# Substitutions at the interface of a flavodoxin minibinder

The starting design is a 94-residue minibinder that lays its β-sheet against the loops and neighbouring surface of a Bacillaceae flavodoxin. All structures and binding outcomes here are computed, and none is measured.

Target: MEVVLVYTSMTGNTEEIAHILKDKVEAFNLSVKKFHVEFDDIMALDLKNYDAILFGTYTWGDADLPFELEDFYEDLADEDLTGKVVGLFGSCDSYYEFYGAAIEKMAEQFRAIGAEVIDPLLKIELAPEPEDDEKIDQFVEEFVKQVNNTK

Starting design: RREGYYFLAAGLRETDDGDYAAAVRIEDQDTGRVLGFAYIVSPADLARHRQDLPVNVQRLGGIVYLTAYVPKEDIRTEEERDRAVLALMAAVLQ

Backbone model:
Amino acid sequence: MEVVLVYTSMTGNTEEIAHILKDKVEAFNLSVKKFHVEFDDIMALDLKNYDAILFGTYTWGDADLPFELEDFYEDLADEDLTGKVVGLFGSCDSYYEFYGAAIEKMAEQFRAIGAEVIDPLLKIELAPEPEDDEKIDQFVEEFVKQVNNTK
Amino acid sequence: RREGYYFLAAGLRETDDGDYAAAVRIEDQDTGRVLGFAYIVSPADLARHRQDLPVNVQRLGGIVYLTAYVPKEDIRTEEERDRAVLALMAAVLQ
């Protein structure tokens, strides 16, 4: 089973979450390939080649997708991910009215193309802290459970 | 959040040729408006643009994340903006 983790990060917070998730999912004997949207060669059409998907983003300003995700988001609409498990995560800032809005927007897009998006979405306040460990562990457990159920 | 500032953020990763691939964002802290840029820059070019700008540096996952607040009065033209962006990225050499 091979998991693709695709993410973007502005200040490093989402990167930290991505690193933690990769390590924790791999502890369940799943292979994780990690791609940064800006710096690595990954496209929306590549996602169908993986057994499951982890997707990470921060929210730009109040409620916008990061600039670098706009083309990926639009391209995703042309895909069919029926039966693929997707877990979404990201760093959020409670200063803004729409907490984790970019994560929600990506989740909506994945659902629209048939993906089985796990709940809850993993929303971490700023950088991950030890207090977030239980939340992260619960997210990983649910993701792995759903991945194993698709076998 | 800082009224009267731009928030500059960049992620840099070293290329195989020893240059840096960079993604840069500038947020107007008053309006929330954002500009994004992509660069390939050499260490020599970055060294020419070092300034006394307080930059927060975080190194993770093979990427260097750089952030700074710059007063809007220091960025009144595109040339001043470009110099501030280069000054931000130059912190990768620290």

On binder strand 5, Y65 lies along the target loop from S9 to G12. Binder R25 and R13 form salt bridges with acidic target residues, while binder A9, V34 and I63 meet the hydrophobic target side chains M10, W60 and F39, respectively.

## The acidic patch and the target's S9–G12 loop

The first design carries R25→A on strand 2, where the arginine pairs with target E38 and E68 and rests against target W60. Predicted binding by this variant falls far below that of the baseline, the best design so far and here the starting sequence. No reliable bound arrangement emerges, probably because alanine can neither balance the acidic patch nor cover the tryptophan.

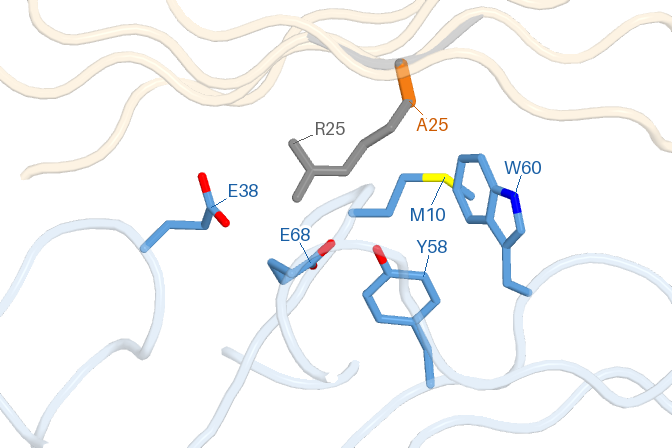
R25→A is overlaid on the baseline pose, with the old side chain gray, the new one orange, and target M10, E38, Y58, W60 and E68 blue. These views use one predicted model apiece and draw its polar contacts as dashes; the text follows the consensus of the predictions, so the two can differ.

F7→W enlarges a strand 1 ring that contacts target T11. The substitution is predicted to be roughly neutral for binding and is not retained. Tryptophan reaches target M10 as well as T11, suggesting that a larger ring fits but adds little.

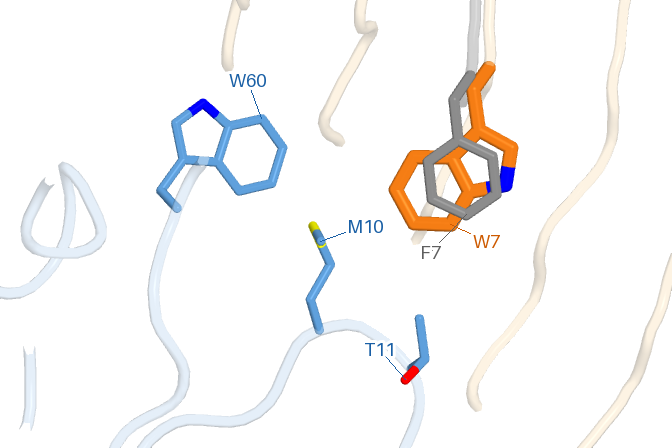
F7→W is shown with target M10, T11 and W60.

Y65→A removes the ring that lies against target S9, M10, T11, G12 and E15, along with its hydrogen bond to E15. With this substitution, binding is expected to drop sharply. The variant cannot be placed on the target with confidence, which suggests that the tyrosine anchors the sheet.

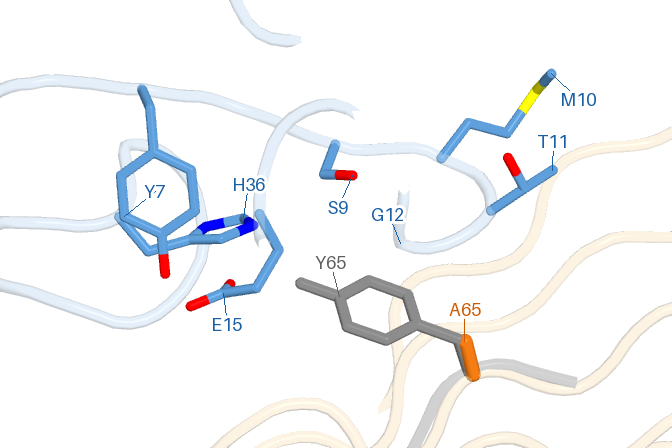
Y65→A is overlaid on the baseline pose beside target S9–G12 and E15.

Y65→T replaces the same loop-covering tyrosine with a short, branched residue that also bears a hydroxyl. Modelled binding trails the baseline by a wide margin, and Y65 stays. The bound orientation is again uncertain; threonine is probably too short to cover the loop or reach target E15.

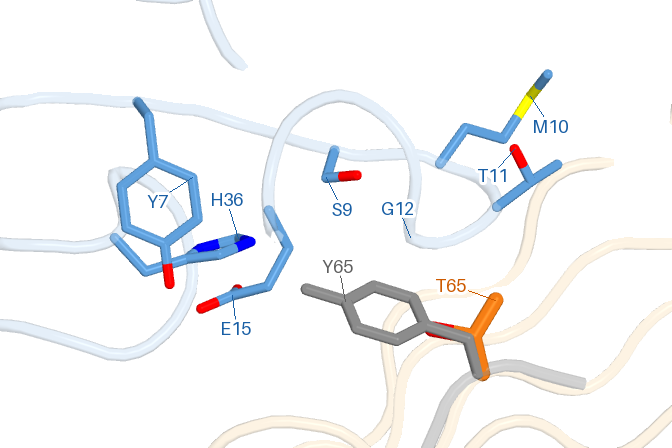
Y65→T is overlaid on the baseline pose near target S9–G12, E15 and H36.

## Around target W60 and E16

E27→R reverses the charge of a strand 2 residue that only grazes target G61 and Y96. The substitution is favorable for predicted binding, and this design becomes the baseline. Binder R27 lies against target W60 and Y96 and hydrogen-bonds to the latter, while binder V34 gains contact with target F67. The flat, cationic end of arginine likely suits aromatic rings on an acidic protein better than a carboxylate does.

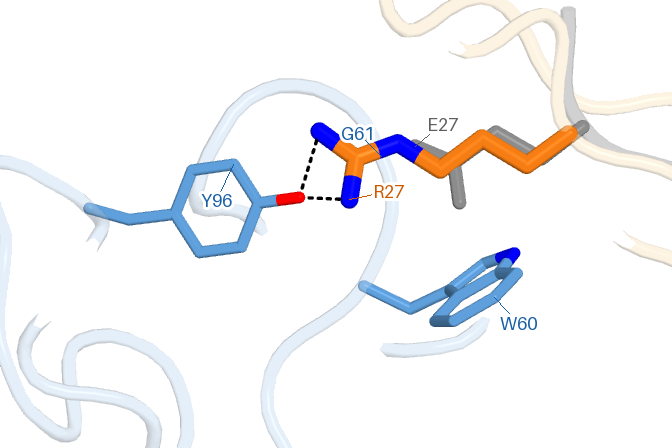
E27→R is shown with target W60, G61 and Y96.

Q58→R alters strand 4. The glutamine hydrogen-bonds to target E16 in the starting model, but in the current baseline it merely brushes target T11, G12, N13 and E16. When arginine takes its place, computed binding rises greatly, and the substitution is carried forward with R27.

Binder R58 forms a salt bridge with target E16, hydrogen-bonds to target N13 and the T11 backbone, and rests on target G12. Binder A9 also gains target W60, and binder L60 trades target E16 for G12. Length, charge and multiple hydrogen-bond donors plausibly let arginine engage the loop and the adjoining helix together.

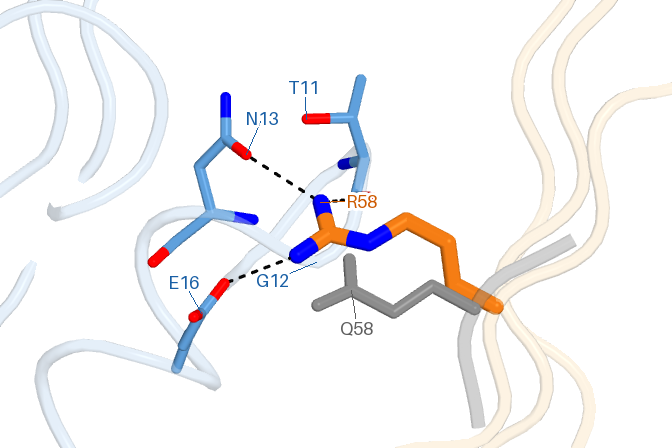
Q58→R is shown with target T11, G12, N13 and E16.

R25→A is next applied to this baseline, in which the arginine contacts target M10 and W60 and pairs with target E38 and E68. Binding by the variant is predicted to lag far behind, so R25 is kept. No convincing complex is obtained, implying that the added arginines cannot replace a charge positioned at this patch.

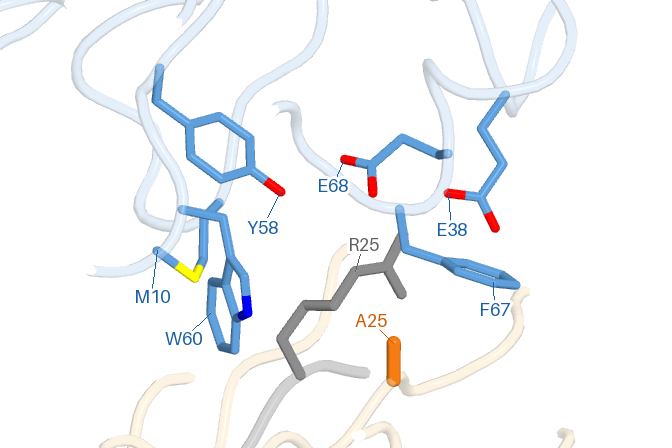
R25→A is shown with target M10, E38, Y58, W60, F67 and E68.

R58→N shortens and neutralizes the side chain that links target T11, G12, N13 and E16. The substitution is strongly unfavorable for modelled binding and is dropped. Asparagine makes only glancing contact with target T11 and G12. Binder L60 regains target E16, but binder F7 and A9 lose target W60, and binder A21 loses target F39. Like glutamine, this neutral amide apparently lacks the reach and charge that the site favors.

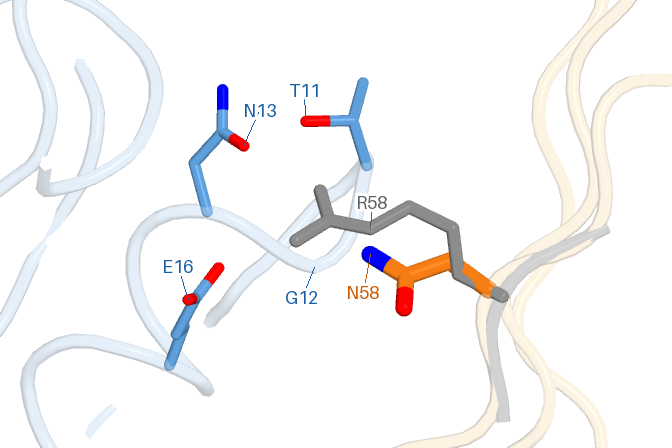
R58→N is shown with target T11, G12, N13 and E16.

## Binder strand 5 and target E15

Y65→H puts a smaller, polar ring in place of the tyrosine that spans target S9–G12 and bonds to target E15. With histidine here, binding is expected to fall steeply. Binder H65 keeps only target T11 and G12, and binder F7 and A9 lose target W60. An aromatic ring as such seems insufficient.

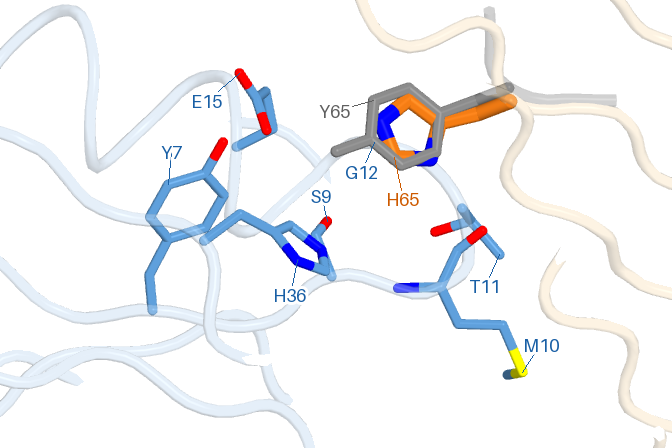
Y65→H is shown with target S9–G12 and E15.

Y65→L offers an aliphatic side chain to the same target loop and glutamate. Predicted binding is much weaker than that of the baseline, which keeps its tyrosine. The variant has no well-defined placement on the target. Together, the replacements suggest a need for a broad ring with a distal hydroxyl, although none separates those two features.

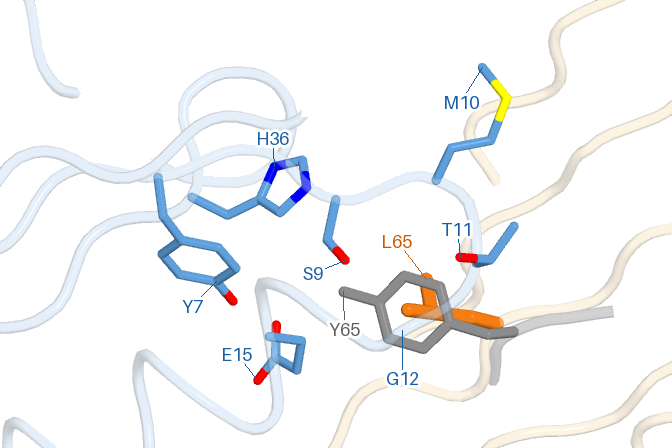
Y65→L is shown with target Y7, S9–G12, E15 and H36.

## Target F39, F67 and the interface rim

G11→A adds a methyl group on strand 1, where glycine scarcely reaches target F39. The substitution is computed to favor binding and joins the baseline. Binder A11 nestles against target M10 and F39, and binder A23 also gains target M10. The methyl probably fills a small hydrophobic gap, and it may also steady the strand, since alanine is less flexible than glycine.

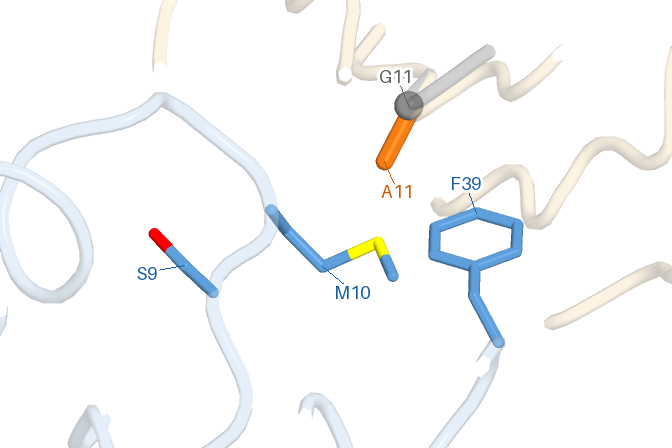
G11→A is shown with target S9, M10 and F39.

G36→S adds a small polar side chain on strand 3, where glycine has marginal contact with target F67. With serine in place, predicted binding stays about level, and glycine is retained. Binder S36 meets target F67 while binder V34 loses it, so one contact may simply offset the other.

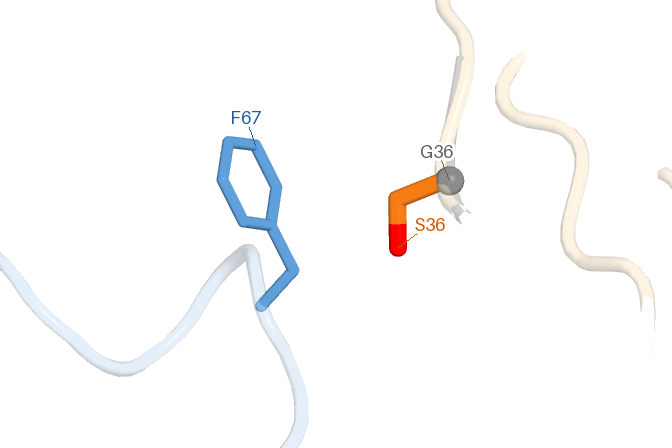
G36→S is shown with target F67.

A11→L enlarges the residue seated against target M10 and F39. Modelled binding by this variant falls far short of the baseline, and alanine stays. Leucine keeps target F39 but loses M10. Although binder F7 picks up target M10, binder A9, A21 and A23 lose target W60, F39 and M10, respectively. A space suited to a methyl group is probably overfilled, shifting the surrounding sheet.

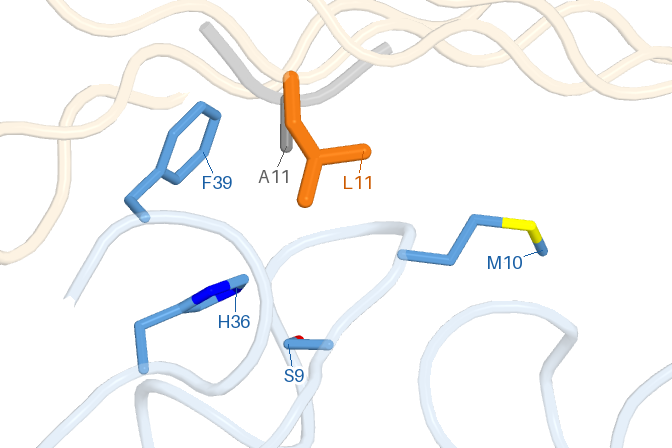
A11→L is shown with target S9, M10, H36 and F39.

R1→N changes the binder's N-terminal residue, which pairs with target D93 and leans on target Y95. The substitution is approximately neutral for predicted binding and is not adopted. Asparagine makes no persistent target contact. The lost contacts do not explain this tolerance, though a salt bridge at a flexible terminus may be worth little.

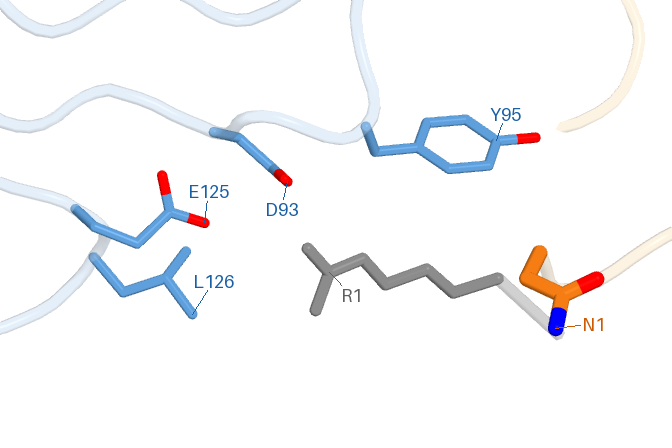
R1→N is shown with target D93, Y95, E125 and L126.

G36→Q places a longer polar side chain at the glycine that skims target F67. With this substitution, binding is expected to decline, and the baseline is unchanged. Binder Q36 contacts target F67, but binder V34 loses that ring and binder A23 loses target M10. Glutamine's bulk may disturb the fit more widely than serine's does.

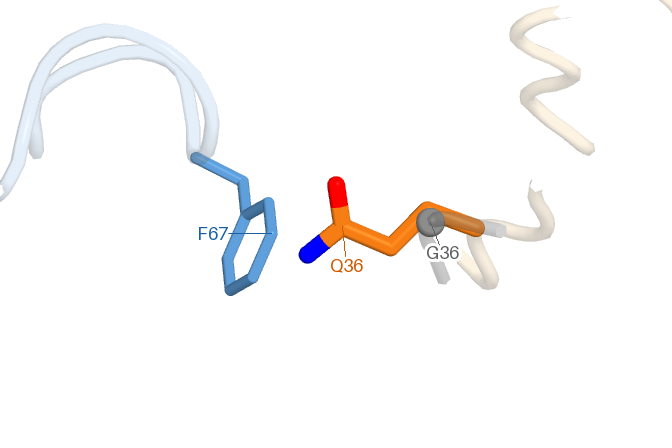
G36→Q is shown with target F67.

## The interface as a whole

The best design carries G11→A/E27→R/Q58→R and is predicted to bind far better than the starting design, with a confidently modelled interface.

Final design: RREGYYFLAAALRETDDGDYAAAVRIRDQDTGRVLGFAYIVSPADLARHRQDLPVNVRRLGGIVYLTAYVPKEDIRTEEERDRAVLALMAAVLQ

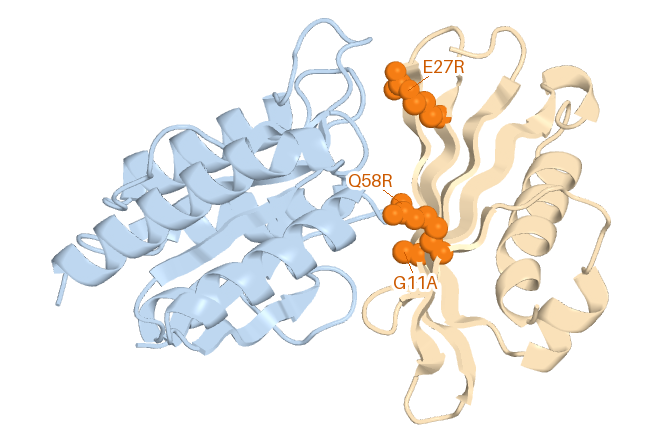
The final complex shows the target in pale blue and the binder in pale orange, with the side chains from G11→A/E27→R/Q58→R as orange spheres.

The predictions favor an interface carried by binder Y65, R25 and R58: a tyrosine that covers the target's S9–G12 loop and bonds to E15, an arginine beside target W60 and E68, and another arginine joining the target's T11 backbone to N13 and E16. They further favor arginine at binder position 27, against target W60 and Y96, and alanine at binder position 11, against target M10 and F39.

Binder positions 1, 7 and 36 tolerate asparagine, tryptophan and serine, respectively, with no clear predicted gain. The models argue against short or neutral replacements for binder R25 and R58, smaller substitutes for binder Y65, and bulky residues such as leucine at binder position 11 or glutamine at 36, where the sheet appears to lie close to the target.